# Shaping a minibinder for elongation factor P

The target is elongation factor P from Alphaproteobacteria, and the sequence used here may cover just one domain.

Target sequence: MTHKTALLAACGLALFGAQAAHADDARDRIGTLPQGRYECGLPGDATGRAWVVDPAYNFTISSASRYISAEGKGTYLMTGRDVIFTRGPMKNMRMRRHASGLLQQVNAEGELGRLRCHRVGD

The starting design is a helical minibinder of 69 residues: SREAIENKYLDEFSKYANIIVATDDKEIQLAALAKMKEIKDALKAKMGDKSQDAVDDMQLIIRLYKARI

Predicted starting complex, target first:
């Protein structure tokens, strides 16, 4: 007398892996960078300055989709955290926004580069 | 020069793009978008094909700001 009924435990399907995350505030909507002046540079090493500014990359965000550099004016687009400069001296530069005044260059392969830009004033 | 003219129109265009991001009022946003379209058309009328790249960029920006509304 051996009735072996296989009890199927359905507990394996009770794992809800993710709640619907709140959409982050950087959805793929066009936005604006905070207005003001941005300085860009490279990190130094432990034997030199902590930060080495490269003034050739400095720019000012003047309004929605507009920027000014020493070499002229242009346009930018920000969608989500992604910034692309679409006209002017910085055309085709790409940045990733990490905070309201902090950007990091993105290279042609989509990888984060070493150049970082900080909003430094007005 | 061509660049100076394009920058004048792009600067005015951007004022209205600022309005779209500065308010939640749909009627104001749509009025600003209409102004952006007028400025794009005025640049095309003034410069023709010489500034077609700027006109095309303005049109892309218009589409993106419209989608935000």
């Amino acid at each position: 007398m051996t009735h072996k009924t296989a009890l199927l435990a359905a507990c394996g399907l009770a794992l809800f892996g993710a709640q619907a995350a709140h959409a982050d505030d950087a959805r793929d909507r066009i936005g604006t960078l905070p207005q003001g002046r941005y300085e860009c540079g490279l990190p130094g090493d432990a034997t030199g300055r902590a930060w080495v500014v490269d003034p050739a990359y400095n720019f000012t965000i003047s309004s929605a989709s507009r920027y000014i550099s020493a070499e002229g004016k242009g346009t930018y687009l920000m969608t989500g955290r992604d910034v692309i400069f679409t006209r002017g001296p910085m055309k085709n530069m790409r940045m990733r926004r990490h905070a309201s005044g902090l950007l990091q260059q993105v290279n042609a392969e989509g990888e984060l580069g070493r150049l970082r830009c900080h909003r430094v004033g007005d | 020069s061509r660049e100076a003219i394009e920058n004048k129109y792009l600067d005015e265009f951007s004022k209205y793009a600022n309005i779209i991001v500065a308010t939640d009022d749909k009627e104001i946003q749509l009025a600003a978008l209409a102004k952006m379209k007028e400025i794009k058309d005025a640049l095309k009328a003034k410069m023709g094909d010489k500034s077609q790249d700027a006109v095309d960029d303005m049109q892309l920006i218009i589409r993106l700001y419209k989608a935000r509304i």

The site spans strands and loops of the target. The strands present positive charges at Arg66, Lys73 and Arg87, along with a patch formed by Thr75, Leu77, Thr79 and Thr86. The loops contribute Ile30 and its neighbours, plus the small residues Ser63, Ala64 and Ser65. The binder meets this surface with helices 1 and 3.

All structures and binding effects here are computed, not measured. Each round makes one or more replacements in the running best and is compared against it.

## Round 1: N18D

The N18D variant is predicted to gain a great deal of affinity. On helix 1, both Asn18 and Asp18 rest against the target's Ser63 and Ala64 and hydrogen bond to the Ala64 backbone. A carboxylate may be the stronger acceptor for that bond, though the unchanged contacts do not establish a cause. N18D carries forward.

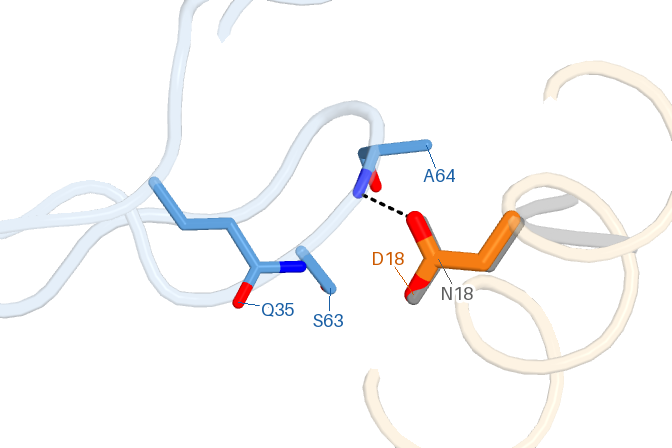
N18D beside target Gln35, Ser63 and Ala64, with the old side chain in gray, the new one in orange and target residues in blue. Throughout, dashed lines are the polar contacts of just the one model drawn; the description keeps to bonds found in a majority of the models.

## Round 2: L60V and R68K

Together, L60V and R68K sharply reduce predicted affinity. On helix 3, Val60 only grazes target Leu77, as leucine did. Arg68 had hydrogen bonds to target Arg29 and the Ile30 backbone, whereas Lys68 merely lies against those residues.

The pose also shifts. Binder Asp24 picks up target His22, but Ser14 loses its contacts with target Ala64 and Arg66, and Asp57 its salt bridge to target Arg87. Lysine may be a poor stand-in for arginine's broad hydrogen bonding group, but neither replacement is tested alone. Both are dropped.

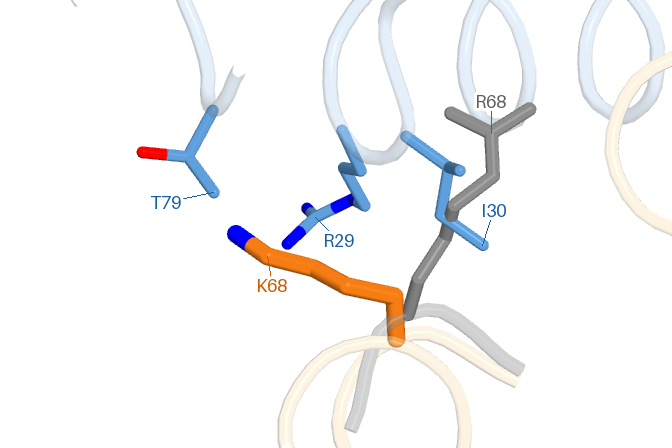
R68K near target Arg29, Ile30 and Thr79, with the old binder laid onto the new pose.

## Round 3: D18Y and A54W

The model suggests that D18Y with A54W leaves affinity far lower than before. The variant cannot be placed reliably, so its contacts are unknown. Tyrosine removes the carboxylate at the target's Ala64 loop, and tryptophan adds bulk on helix 3 where Ala54 just reached target Arg87. Either ring could crowd the interface, and neither is kept.

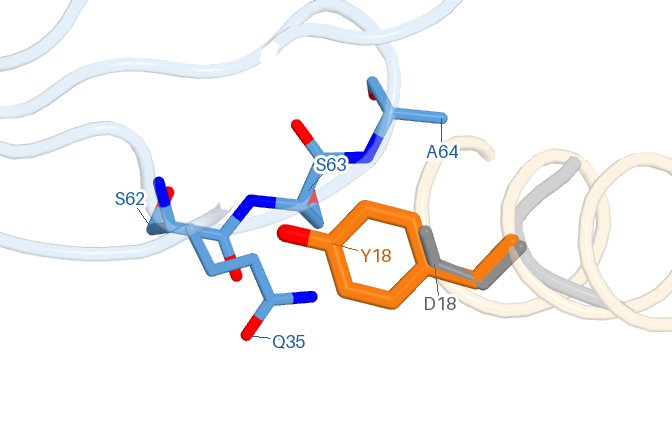
D18Y laid onto the earlier pose, near target Gln35, Ser62, Ser63 and Ala64.

## Round 4: A42S, K46L and L64F

All told, the variant with A42S, K46L and L64F is expected to bind more strongly. Positions 42 and 46, on helix 2, make no lasting target contact before or after. On helix 3, Leu64 touched target Ile30, while Phe64 lies against Leu77 and Thr79, a plausible surface for a flat ring.

Binder Asp57 trades its salt bridge with target Arg87 for hydrogen bonds to Thr75 and Thr86, and binder Val21 reaches target Ala64. Hydrogen bonds from binder Ser14 to target Ala64 and from binder Arg68 to target Arg29 disappear. Location makes L64F the likeliest contributor, though it is not isolated. All three join the running best.

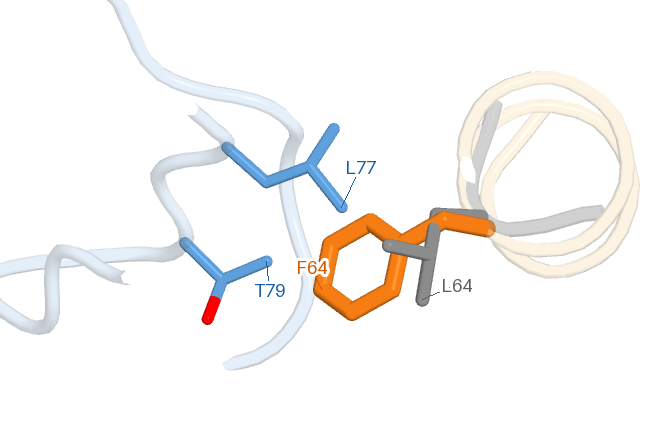
L64F beside target Leu77 and Thr79, with the old binder laid onto the new pose.

## Round 5: N7S and I61E

With N7S and I61E, the binder's modelled hold loosens greatly, and no dependable pose emerges. Asn7 on helix 1 had hydrogen bonded to target Arg66 and touched Lys73, while Ile61 on helix 3 covered target Thr75 and Leu77. Serine may fall short of its partners, and glutamate may bury a charge against a largely nonpolar patch. The pair is discarded.

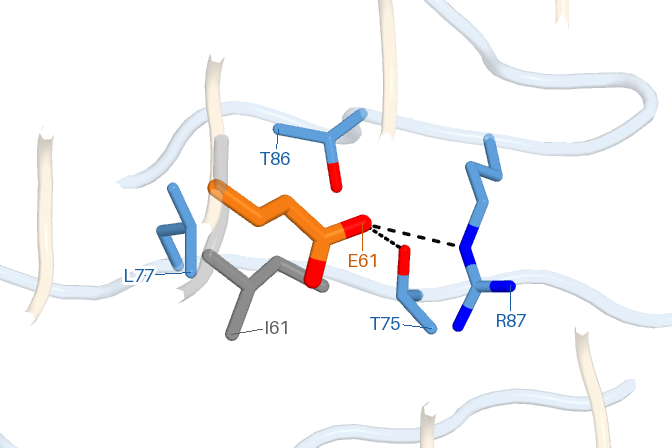
I61E among target Thr75, Leu77, Thr86 and Arg87.

## Round 6: I39T

The I39T variant roughly keeps its predicted affinity. Neither side chain at this helix 2 position steadily contacts the target, which probably explains the indifference. Some packing reshuffles around binder positions 60, 64 and 68 without evident benefit, and Ile39 stays.

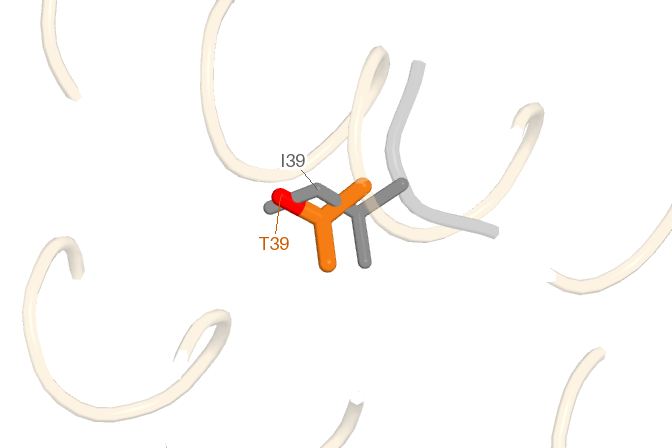
I39T, with no target residue close enough to be drawn.

## Round 7: L60T and Y65M

The L60T and Y65M replacements greatly reduce computed affinity. Leu60 sat against target Thr86, but Thr60 only brushes Leu77. Also on helix 3, Tyr65 spanned target Ile30 and Leu77, while Met65 retains just Ile30. Thinner packing against the strands is a plausible cause, and either change could contribute. The running best stands.

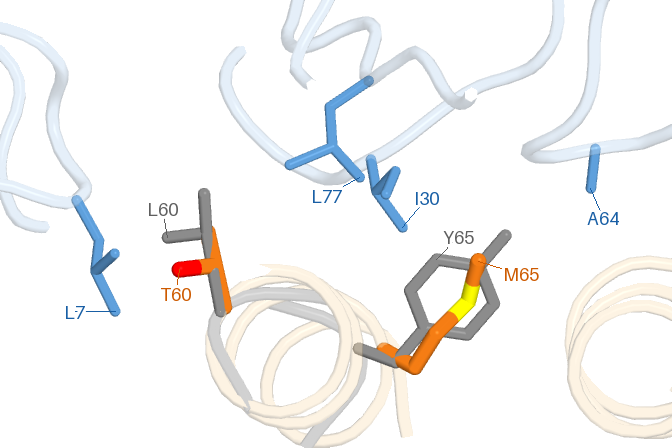
Y65M and L60T with target Leu7, Ile30, Ala64 and Leu77, the old binder laid onto the new pose.

## Round 8: D53A, F64Y and R68G

The model puts affinity far lower after D53A, F64Y and R68G. On helix 3, Ala53 gives up the salt bridge to target Arg87, while Tyr64 keeps the ring's contacts with target Leu77 and Thr79. Arg68 lay against target Asp28, Ile30 and Thr79, but Gly68 scarcely reaches Arg29.

Binder Asp57 swaps target Thr75 and Thr86 for its former salt bridge, and new contacts from binder Leu60 and Tyr65 do not compensate. Glycine is a reasonable suspect because it removes packing and can fray a helix, but the effects cannot be separated. None is retained.

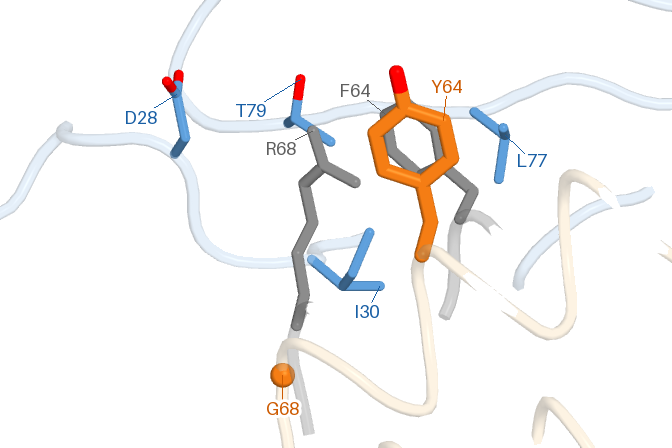
F64Y and R68G near target Asp28, Ile30, Leu77 and Thr79.

## Round 9: L60Q and F64M

Overall, the variant with L60Q and F64M is predicted to bind more weakly. Binder position 60 moves from target Thr86 to Leu77, and Met64 keeps target Leu77 but loses Thr79. Binder Arg68 also leaves Thr79, picking up target Arg29. Uncovering these threonines may account for the decline. Both replacements are set aside.

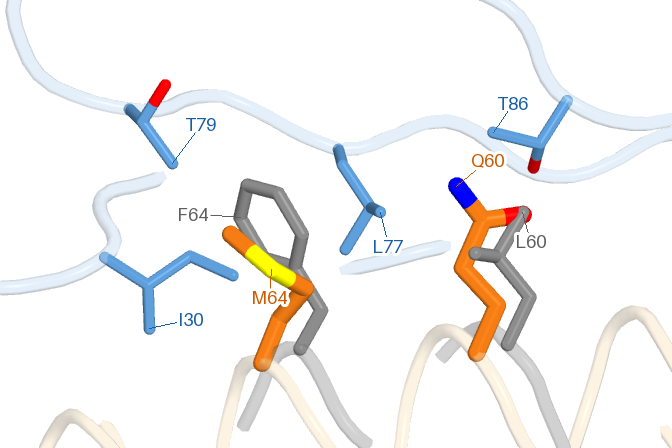
F64M and L60Q near target Ile30, Leu77, Thr79 and Thr86.

## Round 10: A54V

With A54V, the predicted hold on the target loosens. Ala54 hardly met target Arg87, whereas Val54 presses against it, so added contact is no guarantee of improvement. The branched side chain may hinder an arginine that pairs with the binder's acids, and valine also suits helices less well. Ala54 remains.

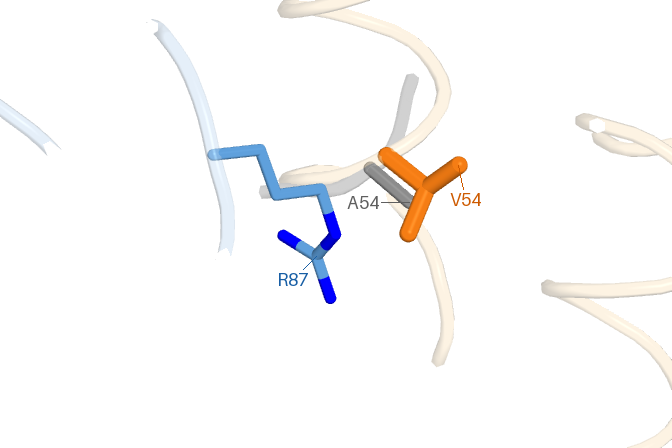
A54V beside target Arg87.

## Round 11: N7D

The N7D variant keeps about the same computed affinity. Asp7 turns a hydrogen bond with target Arg66 into a salt bridge, preserving the backbone hydrogen bond and the contact with target Lys73. The cost of taking water away from the new charge may offset its attraction. The running best keeps Asn7.

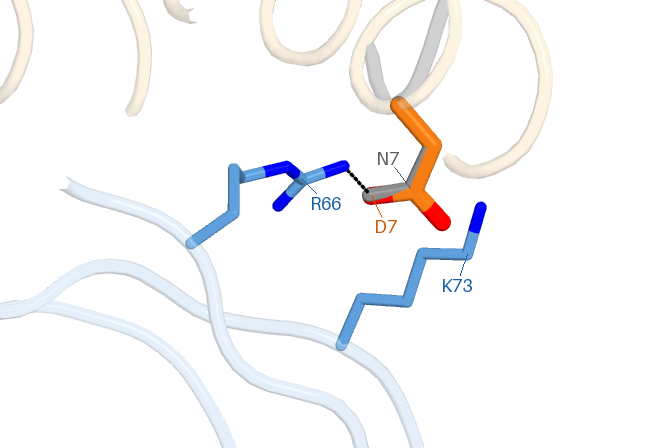
N7D beside target Arg66 and Lys73.

## Round 12: L10F

The L10F replacement is essentially neutral for predicted affinity. On helix 1, Leu10 leaned on target Arg66, and Phe10 extends to Thr75 and Arg87 as well. Binder Tyr65 also gains a hydrogen bond to target Ser65. There seems to be room for the ring, but the contacts do not explain why it earns nothing. Leu10 stays.

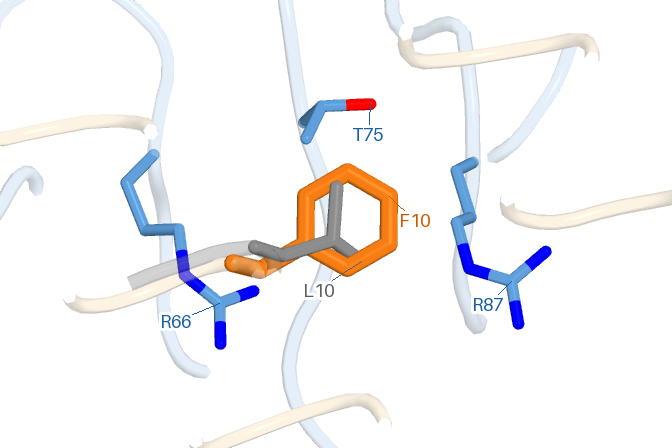
L10F among target Arg66, Thr75 and Arg87.

## Round 13: D53E

The model suggests that D53E leaves affinity about where it was. Glutamate keeps the charge but loses the salt bridge to target Arg87, now only skimming it. That bridge therefore looks dispensable, perhaps because other binder acids lie nearby. D53E is not adopted.

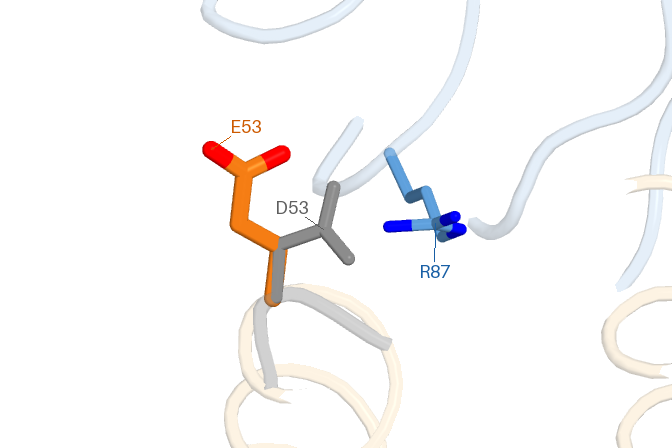
D53E beside target Arg87.

## Round 14: A17S and F64S

All told, the variant with A17S and F64S is expected to bind more strongly. On helix 1, Ala17 only grazed target Ala64 and Ser65, while Ser17 nestles against the first and hydrogen bonds to the second. Binder Ser64 keeps target Leu77 but gives up Thr79. Elsewhere, binder Leu10 gains target Thr75, and binder Ile61 loses target Leu77.

The new hydrogen bond is an appealing explanation, although the replacements are not tested separately. A ring at binder position 64 is evidently optional in this setting. Both carry forward.

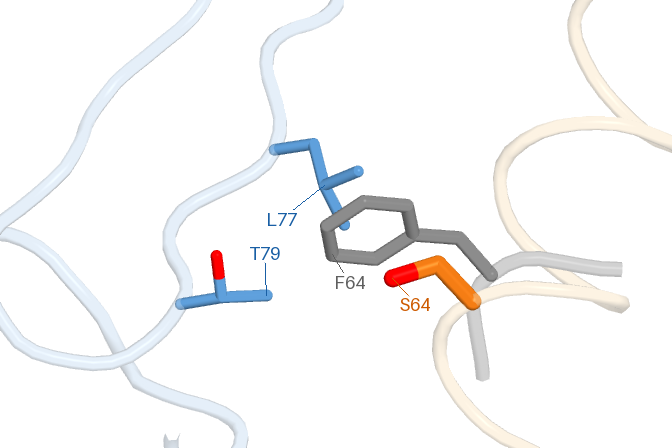
F64S beside target Leu77 and Thr79.

## Round 15: S17D, I61L and R68F

With S17D, I61L and R68F, the modelled grip loosens drastically, leaving no trustworthy pose. Previously, Ser17 bonded to target Ser65, Ile61 touched target Thr75, and Arg68 bonded to the target's Asp28 backbone. Aspartate puts another charge beside binder Asp18, leucine changes the packing shape, and phenylalanine's ring cannot replace arginine's hydrogen bond. Any of these might matter, and all are dropped.

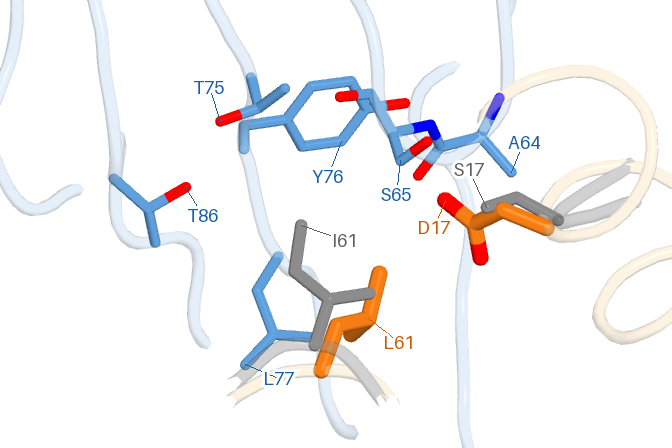
S17D and I61L laid onto the earlier pose, near target Ala64, Ser65, Thr75, Tyr76, Leu77 and Thr86.

## Round 16: D53E, L60I and Y65R

Combining D53E, L60I and Y65R severely reduces predicted affinity, and the binder's placement becomes uncertain. D53E alone was neutral on an earlier design, so suspicion falls on the others. Isoleucine may fit target Thr86 less well than Leu60, and Arg65 brings a charge to the greasy target pair Ile30 and Leu77. The running best is unchanged.

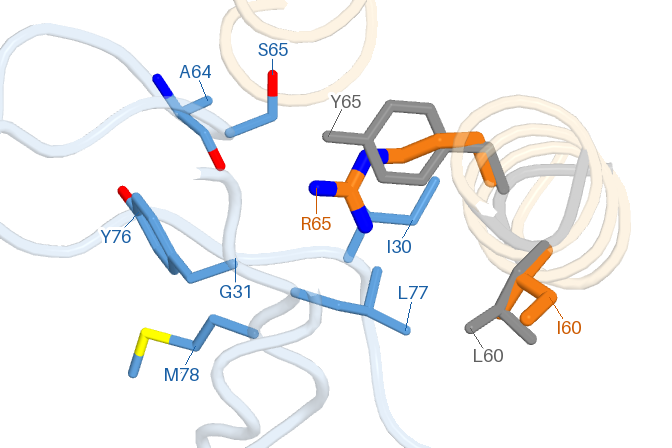
Y65R and L60I laid onto the earlier pose, near target Ile30, Gly31, Ala64, Ser65, Tyr76, Leu77 and Met78.

## Round 17: Y65L

According to the model, Y65L leaves affinity far lower than before. There is no reliable pose to inspect, but this single replacement isolates the position. Hydrophobicity alone appears insufficient: spanning target Ile30 and Leu77 may require tyrosine's reach and flat face. Tyr65 stays.

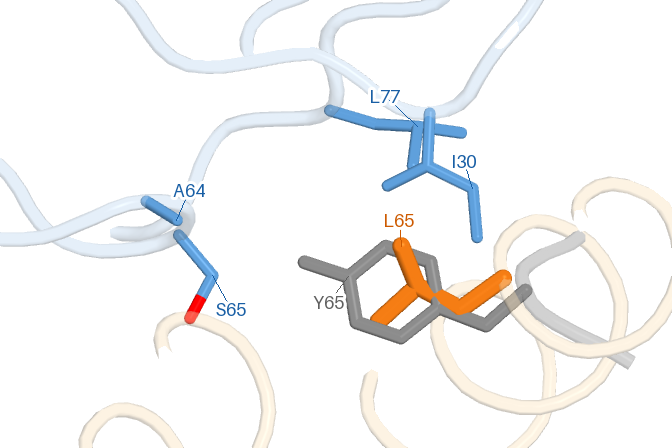
Y65L laid onto the earlier pose, near target Ile30, Ala64, Ser65 and Leu77.

## Round 18: Y65N and R68P

The variant with Y65N and R68P is predicted to bind far more weakly, again without a settled pose. Asparagine removes the ring that covered target Ile30 and Leu77. Proline removes the side chain that reached target Asp28, Ile30 and Thr79, and may distort the end of helix 3. Neither is kept.

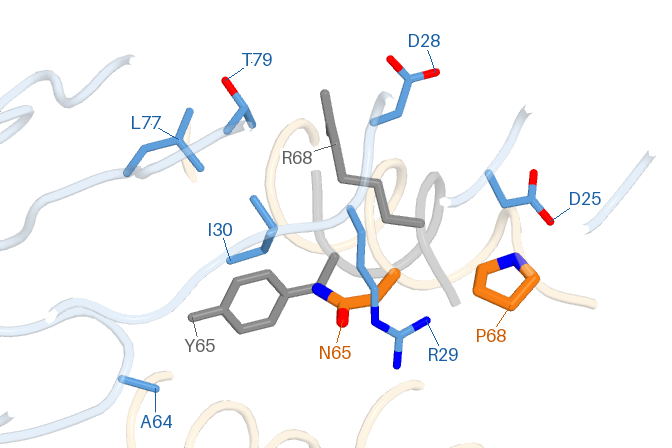
Y65N and R68P near target Asp25, Asp28, Arg29, Ile30, Ala64, Leu77 and Thr79.

## What this target wants from a binder

The best design overall comes from round 14 and is predicted to bind far better than the start, with a confidently modelled interface. It carries A17S, N18D, A42S, K46L and L64S.

Final sequence: SREAIENKYLDEFSKYSDIIVATDDKEIQLAALAKMKEIKDSLKALMGDKSQDAVDDMQLIIRSYKARI

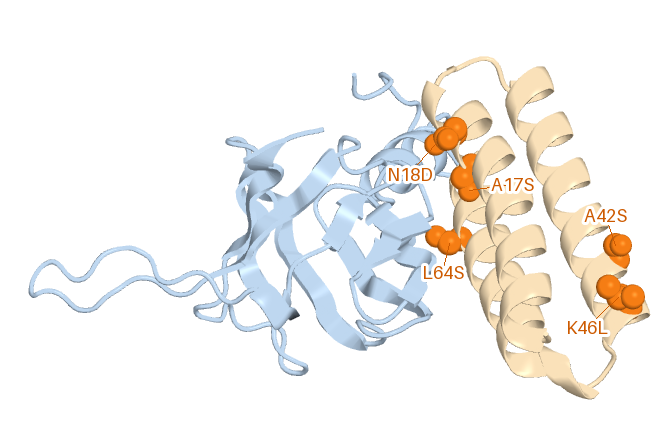
The final complex, with the target in pale blue, the binder in pale orange and side chains that differ from the start as orange spheres.

On helix 1, the predictions favor small polar side chains facing the target's Ser63 to Ser65 loop. Asp18 is the clearest gain, and Ser17 belongs to a beneficial pair. Binder Glu6 and Asp11 form salt bridges with the target's basic residues, though neither was varied. Extra charge at binder position 7 or extra bulk at 10 brings no clear benefit.

On helix 3, they favor Tyr65 across target Ile30 and Leu77, and a small alanine at 54 beside target Arg87. Hydrophobic Leu60 and Ile61 and hydrogen bonding Arg68 also look worth keeping, although they were only changed in combinations. Binder Asp57, never varied, hydrogen bonds to target Thr75 and Thr86. Binder position 53 accepts either acid, and both phenylalanine and serine at 64 appear in improved designs.

The predictions argue against removing the ring at binder position 65 or enlarging 54. More tentatively, they discourage bulk at 18, polar or charged replacements at 60 and 61, and giving up the arginine at 68.